The target was the bacterial acid stress-induced BolA-like protein IbaG/YrbA.

Target sequence: MESATVKERIEATVPDSEAEVTGDGSHFEAVVVSPAFEGVSKVKRQQMVYKAVNEAITSGELHALTIQAHTPDEWERARKLRVTSG

Starting antibody Fv, numbered sequentially along each chain: VH: EVQLVESGGGLVQPGGSLRLSCAASGFTLSSYDMNWVRQAPGKGLEWVGEIEDERFGPTTHYAESVKGRFTISRDDSKNSLYLQMNSLKTEDTAVYYCARFKLDIILGKRTKPGKDPWGQGTTVTVSS VL: DIVMTQTPLSLSVTPGQPASISCKSSQSLLLFFGLIVLNWVLQKPGQSPQRLIYEGSNRDSGVPDRFSGSGSGTDFTLKISRVEAEDVGVYYCMQYMDGYTFGQGTKLEIK

Co-folded model of the target and the binder:
């Protein structure tokens, strides 16, 4: 399964989202940014993203996906800190 | 050996401030979600707050009972976690633990979670 | 908030006898794919807490097989098949579906 396909499914399922998906074909990592995550717990945010790929996981097309889910404000803050602390 | 060691506890008056430290060894603290949990004398465990791993920036979350008064931070160069406590109240009297909780949910493949280490705790007493 | 209710709050058990601790959540802790977002934590006397059971039923490394976790949805049970003196302490269930909430704790003592 390709990273671009995972990205498309996430962005189609999570409202107003932007996803960046990386992986080696066996393990994928997704960073998902959406205002829909406001007030939502980390576990529930992950659940919202996993719904986008539920069929791929059930079929075995997707073996592993690690999810990092942020609001836009959280992500903007995180980007600035990564650059300055790097 | 993975280890967490808290320090900075003590006696403080209501309205005062105190800063707790948690030194990590055996792992890179900033690569994990880190938590503070407290235990009032003779009572159960109460979650205080968390700071998420650095890949997301220093996103923090707090229990309602401490929101606006407590701030969690970390210093990557010292591999240390901090809890700044302001406007302290007598009900904040507790042993404070730092802990690493692993919440990563990896679908498709069962993986064993890493350890969830806890420190030994540091005592904060808020009393006039 | 998700409320976690433990029963009993205190147990006194003769060594070699079984013990059972119940934990009920105010909301389901079952996610997609059968994942249960509940852990059991033990605090032995004078020690910091440590995880005993993760994801409802999986023993952590070094935990004896006399400990077993079971349940799903809102009802969970921790069983000790044969209580030993080293098992004394306070047992907590902890949910991580939405924030973190501990049960009140169950104190296990040797009779």
């Amino acid at each position: 399964m390709e990273s671009a396909t995972v990205k498309e499914r996430i962005e189609a399922t999570v409202p107003d989202s932007e996803a960046e998906v990386t992986g080696d074909g066996s393990h994928f990592e997704a960073v998902v940014v959406s205002p829909a995550f406001e007030g939502v717990s980390k576990v529930k945010r992950q659940q919202m993203v996993y719904k986008a790929v539920n069929e791929a996981i059930t079929s075995g097309e997707l073996h592993a996906l690690t999810i990092q889910a942020h609001t836009p404000d959280e992500w903007e803050r995180a980007r600035k800190l990564r650059v300055t602390s790097g | 050996e993975v280890q967490l060691v808290e320090s900075g506890g003590g006696l403080v008056q209501p309205g005062g401030s105190l800063r707790l430290s948690c030194a990590a060894s055996g792992f890179t603290l900033s690569s994990y979600d880190m938590n503070w949990v407290r235990q009032a004398p003779g009572k159960g465990l109460e979650w205080v707050g968390e700071i998420e791993d650095e890949r997301f920036g220093p996103t923090t979350h707090y229990a309602e009972s401490v929101k606006g008064r407590f701030t969690i931070s970390r210093d990557d160069s010292k591999n240390s976690l901090y809890l700044q406590m302001n406007s302290l109240k007598t009900e904040d009297t507790a042993v404070y633990y730092c802990a690493r909780f692993k919440l990563d949910i990896i679908l498709g493949k069962r993986t064993k979670p890493g350890k969830d280490p806890w420190g030994q705790g540091t005592t904060v007493t808020v009393s006039s | 908030d998700i409320v976690m209710t433990q029963t009993p709050l205190s147990l006194s058990v003769t060594p070699g006898q079984p013990a059972s601790i119940s934990c009920k959540s105010s909301q389901s802790l079952l996610l997609f794919f059968g994942l249960i977002v509940l852990n059991w934590v033990l605090q032995k006397p004078g020690q910091s807490p440590q995880r005993l059971i993760y994801e409802g039923s999986n023993r952590d490394s070094g935990v004896p097989d006399r400990f077993s976790g079971s349940g799903s949805g809102t009802d969970f049970t921790l069983k000790i098949s044969r209580v030993e003196a080293e098992d004394v302490g306070v047992y907590y269930c902890m949910q991580y579906m939405d924030g973190y909430t501990f049960g009140q704790g169950t104190k296990l003592e040797i009779k």

All structures and changes in binding described here were predicted, not measured.

Trial 1 made heavy R55D on the starting design, the initial template, and predicted binding was unchanged. The arginine, in CDR-H2, had no stable contact with the target, and the aspartate only grazed target H70, E74, A78 and R82. The edit was not kept.

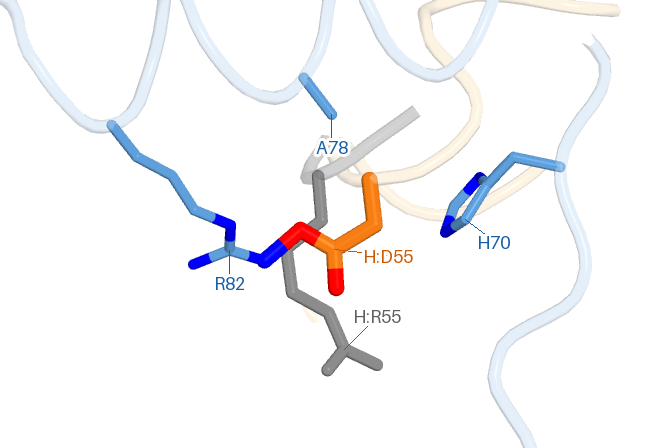
Heavy R55D near target H70, A78 and R82, with the old binder overlaid on the new pose (old side chain gray, new one orange, target residues blue). These views use one predicted model apiece and draw its polar contacts as dashes; only those that persist from model to model count as bonds in the text.

In trial 2, light M97Q was predicted to be neutral. This CDR-L3 position hydrogen-bonded to target S41 through its backbone, which either residue could supply. The glutamine gained packing against target K44 while light D98 lost it, and the template stayed as it was.

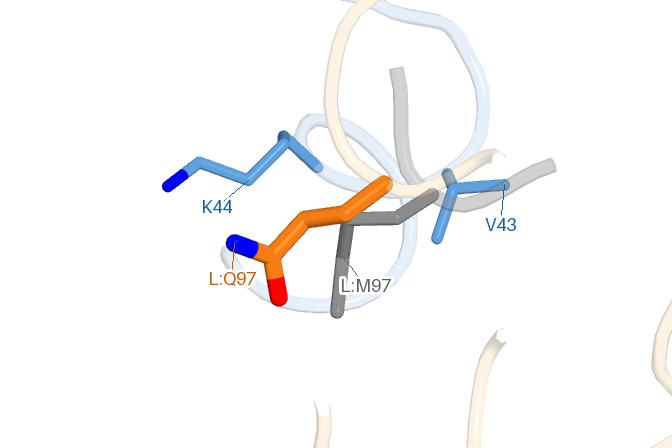
Light M97Q beside target V43 and K44.

Trial 3 combined light L31S/F33Q/D98I and greatly underperformed in silico. In CDR-L1, light L31 had rested on target Q47, and light F33 on target N54 and I57. In CDR-L3, light D98 had formed a salt bridge with target K44. The variant could not be placed reliably, and the loss could not be assigned to any one edit.

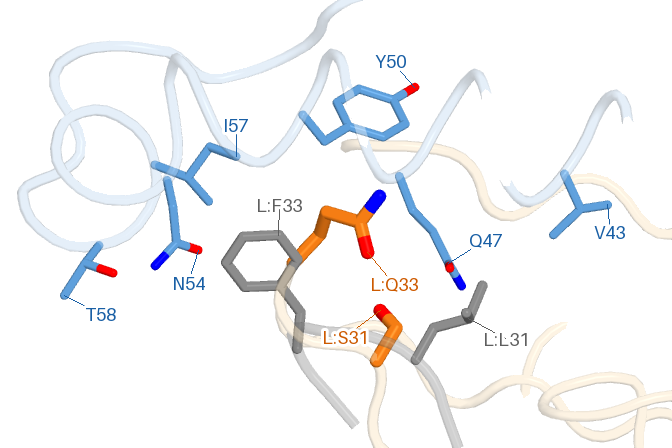
Light L31S/F33Q with target V43, Q47, Y50, N54 and I57.

Light D98W, in trial 4, was predicted to be deleterious. The aspartate had both lain against target K44 and paired with its charge, whereas the tryptophan variant had no dependable binding geometry. A bulky, neutral ring probably could not replace that charge pairing.

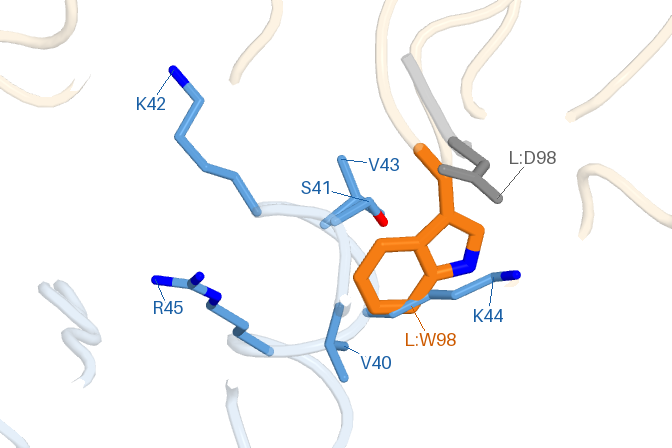
Light D98W overlaid on the template's pose, near target S41, K44 and their neighbours.

With heavy E52D and light F32P/D98Y in trial 5, predicted binding was sharply reduced. Heavy E52 had only brushed target K42, but light F32 had leaned on target Q47 and K51, and light D98 had paired with target K44. No convincing complex emerged. Losing the charge or constraining CDR-L1 with proline may each have contributed.

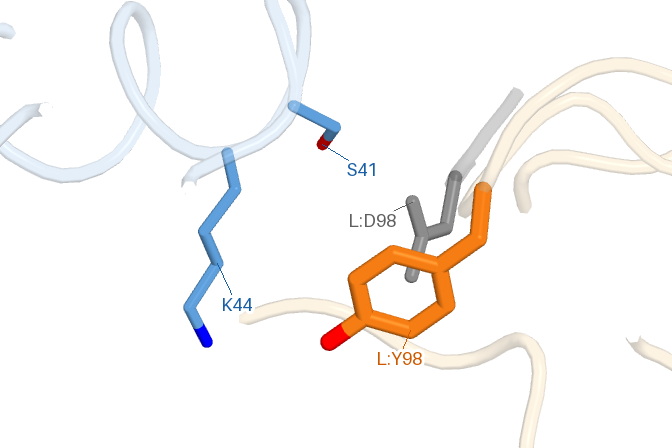
Light D98Y with target S41 and K44.

Trial 6, heavy D33N with light L31G/F32N, gave a poorer predicted binder. The edits removed the CDR-H1 acid that paired with target K42, along with the hydrophobic side chains over target Q47 and K51. The variant's placement was uncertain, and the effects could not be separated.

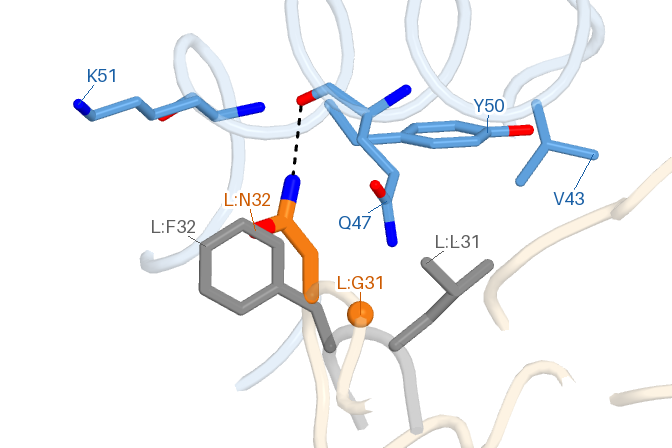
Light L31G/F32N near target V43, Q47, Y50 and K51.

In trial 7, light L31N alone was predicted to be strongly deleterious. Leucine had packed against target Q47, and with asparagine no reliable pose was found. As the two are similar in size, the position appeared to depend on nonpolar character.

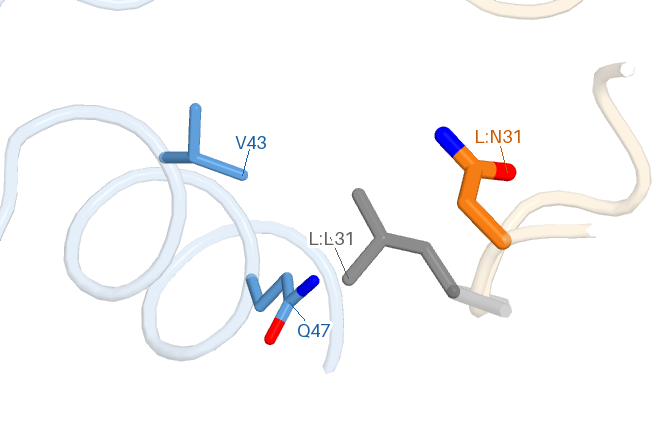
Light L31N beside target V43 and Q47.

Trial 8 introduced heavy E52L, and predicted binding was greatly improved. The CDR-H2 glutamate had hardly reached target K42, whereas leucine packed against it. Lysine has a long hydrocarbon stem, and covering it was apparently worth more than a loosely placed acid. Although heavy R55 now brought a like charge near that lysine, this variant became the template.

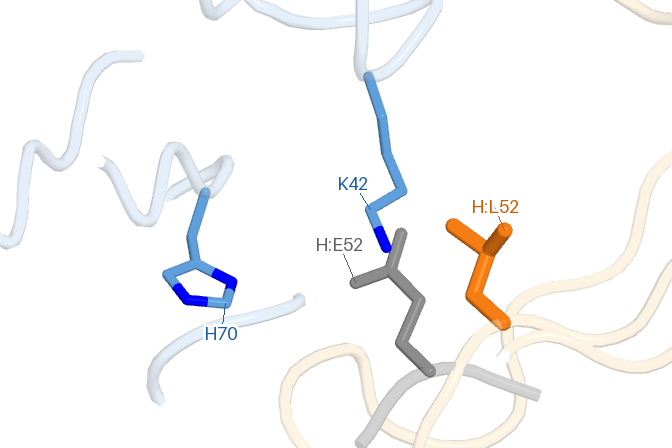
Heavy E52L with target K42 and H70.

Light D98S, in trial 9, underperformed this template in silico. Serine made only glancing contact with target S41 and K44, giving up the salt bridge and packing on K44. That a small residue also fared poorly suggested that the missing acid mattered here, beyond any problem of bulk.

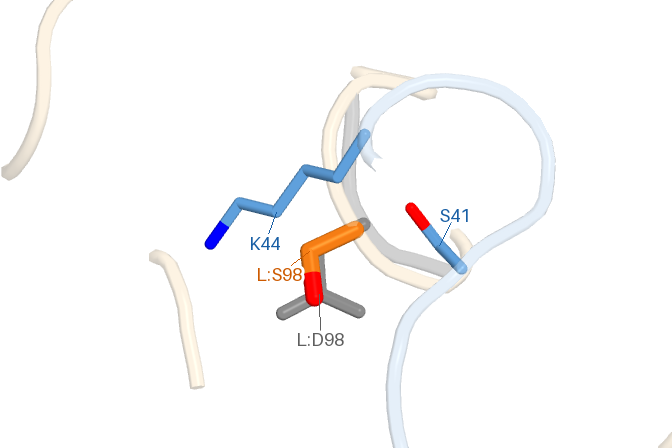
Light D98S near target S41 and K44.

Trial 10, light G99S, left predicted binding unchanged. Glycine and serine alike only skimmed target S41 from CDR-L3. Elsewhere, heavy R55 gained a hydrogen bond to target Q68 and heavy F56 met target E74, without a net benefit, so the edit was dropped.

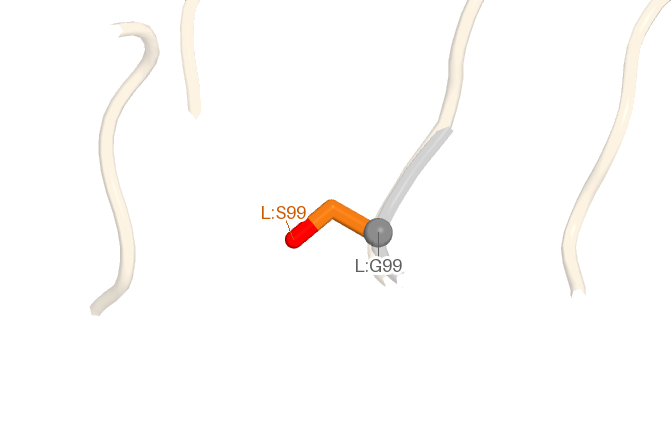
Light G99S, with no target residue near enough to be drawn.

Heavy L52R made a far poorer predicted binder in trial 11. Arginine still lay against target K42 but placed its positive charge near target R45. Heavy D53 lost its salt bridge to target K42 and heavy F56 its packing there, though heavy E54 gained contact with target L81. Repulsion within this basic patch was the likely cause.

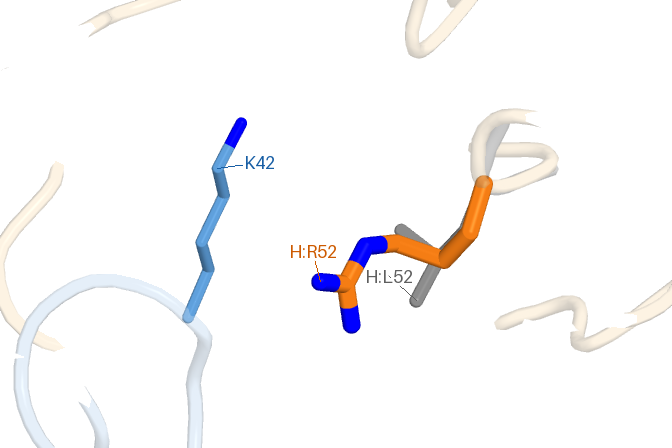
Heavy L52R beside target K42.

In trial 12, heavy F56Y with light F32I/G99Y outperformed the template in silico. Heavy Y56 retained the packing on target K42 and H70 and added a hydrogen bond to the backbone of target A69, as its hydroxyl allows. Light I32 lay against target Y50, K51 and N54, where phenylalanine had covered Q47 and Y50. Light Y99 settled onto target S41, which glycine had scarcely reached. No single edit could be credited, and all three entered the template.

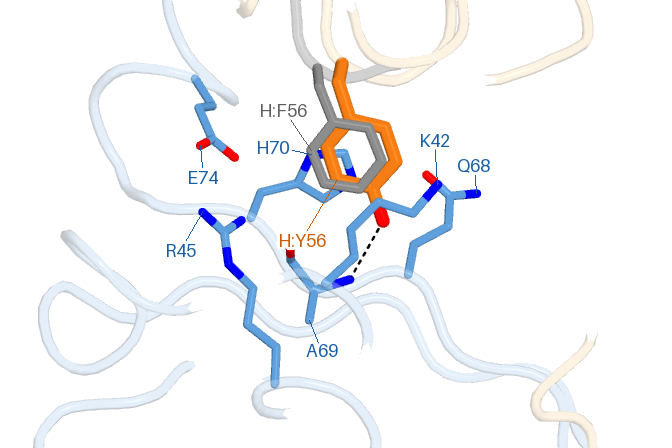
Heavy F56Y among target K42, R45, Q68, A69, H70 and E74.

Trial 13 made heavy R55D on this template and was predicted to be neutral. Arginine had sat close to the like charge of target K42 while resting on target Q68. Aspartate instead formed a salt bridge with target R82. Better charge pairing may have been offset by lost packing, and the arginine was retained.

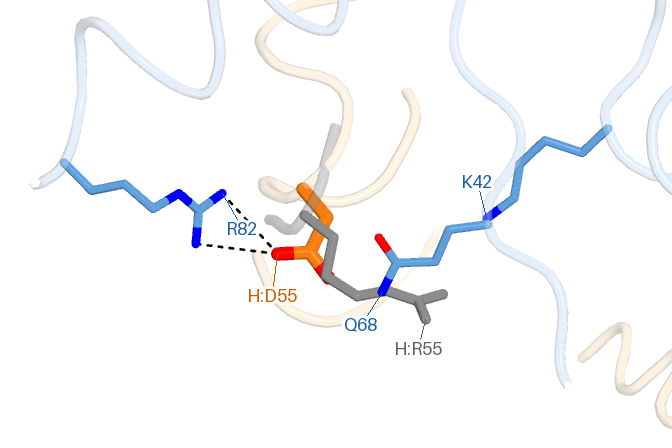
Heavy R55D with target K42, Q68 and R82.

Trial 14 joined heavy R55D/I106G with light F33N, and predicted binding stayed about the same. Heavy D55 paired with target R82 and used its backbone to hydrogen-bond to target H70. Heavy position 106, in CDR-H3, touched the target only lightly with either residue, while light N33 gave up most of the phenylalanine's contact with target Y50. Gains and losses may have cancelled, and none of the edits was kept.

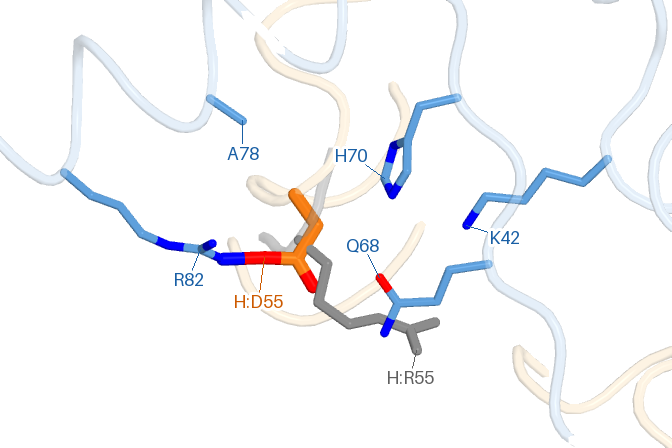
Heavy R55D among target K42, Q68, H70, A78 and R82.

Heavy L107V, in trial 15, was predicted to be neutral. Valine preserved this CDR-H3 residue's backbone hydrogen bond to target Y50 and its packing on target Y50 and I57. It lost contact with target L62, H63 and A64 and the main-chain bond with target L65. The contacts did not explain why this cost so little. Leucine stayed in the template.

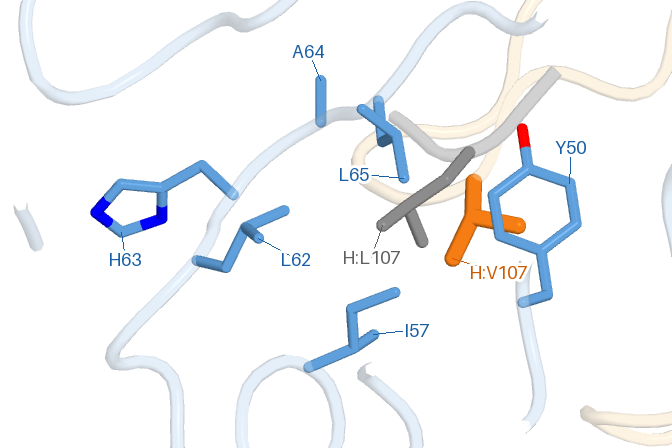
Heavy L107V with target Y50, I57 and L62 to L65.

With heavy G57L in trial 16, the modelled interface deteriorated. Leucine packed against target A78 and L81, which glycine had only grazed. However, heavy T59 lost its hydrogen bond to target R77, heavy I105 its packing on target V43, and heavy L107 its backbone bond to target Y50. The added bulk in CDR-H2 may have shifted the binder at the expense of other contacts.

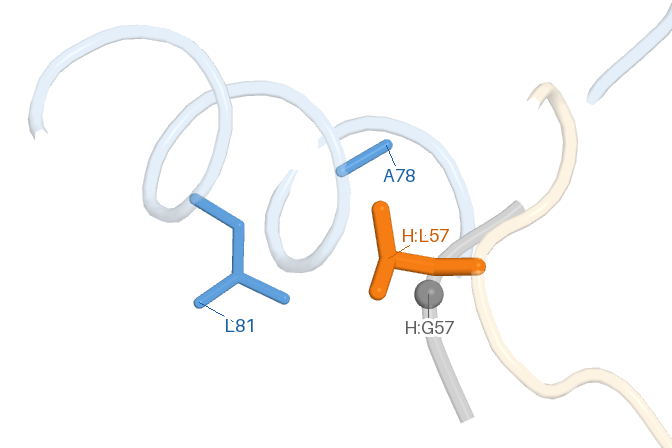
Heavy G57L beside target A78 and L81.

In trial 17, heavy I106T gave a better predicted binder. Isoleucine had sat loosely by target Y50, L65 and T66, whereas threonine packed against T66. Light Y99 gained a hydrogen bond to the backbone of target G39, while the bonds from heavy Y56 to target A69 and heavy I105 to target Y50 disappeared. The smaller, polar side chain perhaps fitted better beside this strand, and it was kept.

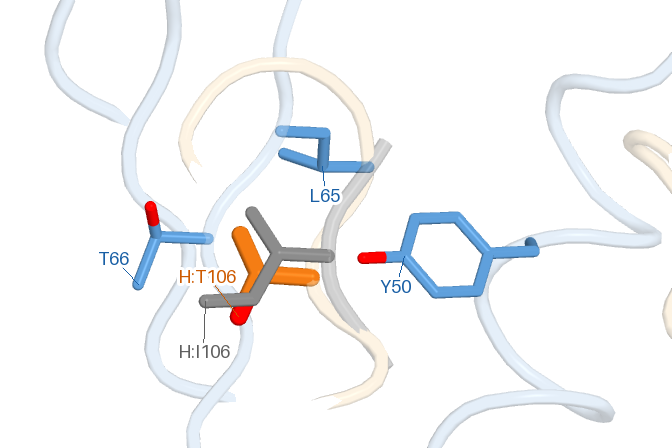
Heavy I106T with target Y50, L65 and T66.

The best design carried heavy E52L/F56Y/I106T and light F32I/G99Y. It had a confidently modelled interface and was a far better predicted binder than the start.

Its sequence: VH: EVQLVESGGGLVQPGGSLRLSCAASGFTLSSYDMNWVRQAPGKGLEWVGEILDERYGPTTHYAESVKGRFTISRDDSKNSLYLQMNSLKTEDTAVYYCARFKLDITLGKRTKPGKDPWGQGTTVTVSS VL: DIVMTQTPLSLSVTPGQPASISCKSSQSLLLIFGLIVLNWVLQKPGQSPQRLIYEGSNRDSGVPDRFSGSGSGTDFTLKISRVEAEDVGVYYCMQYMDYYTFGQGTKLEIK

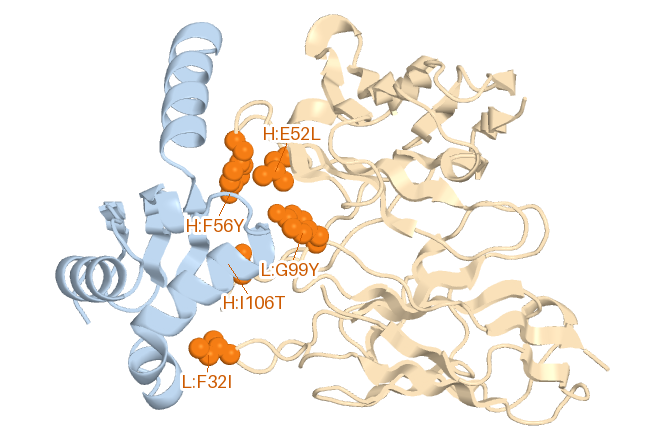
The whole final complex, with the target pale blue, the binder pale orange and side chains that differ from the start as orange spheres.

Overall, the predictions favored a binder that met the target's lysines with both acids and packing. At target K42, heavy D33 and D53 supplied the charge, while nonpolar heavy L52 and aromatic heavy Y56 packed alongside. Target K44 called for aspartate at light 98. The target helix spanning V43 to I57 was covered by hydrophobic light L31, I32 and F33 and heavy I105 and L107, with the clearest evidence for light L31. Threonine suited heavy 106, and heavy Y56 with light I32 and Y99 was favored as a set. Heavy R55D, heavy L107V and light M97Q were tolerated. The predictions argued against arginine at heavy 52, a polar residue at light 31, removal of the acid at light 98, and bulk at heavy 57, even where it added local contact.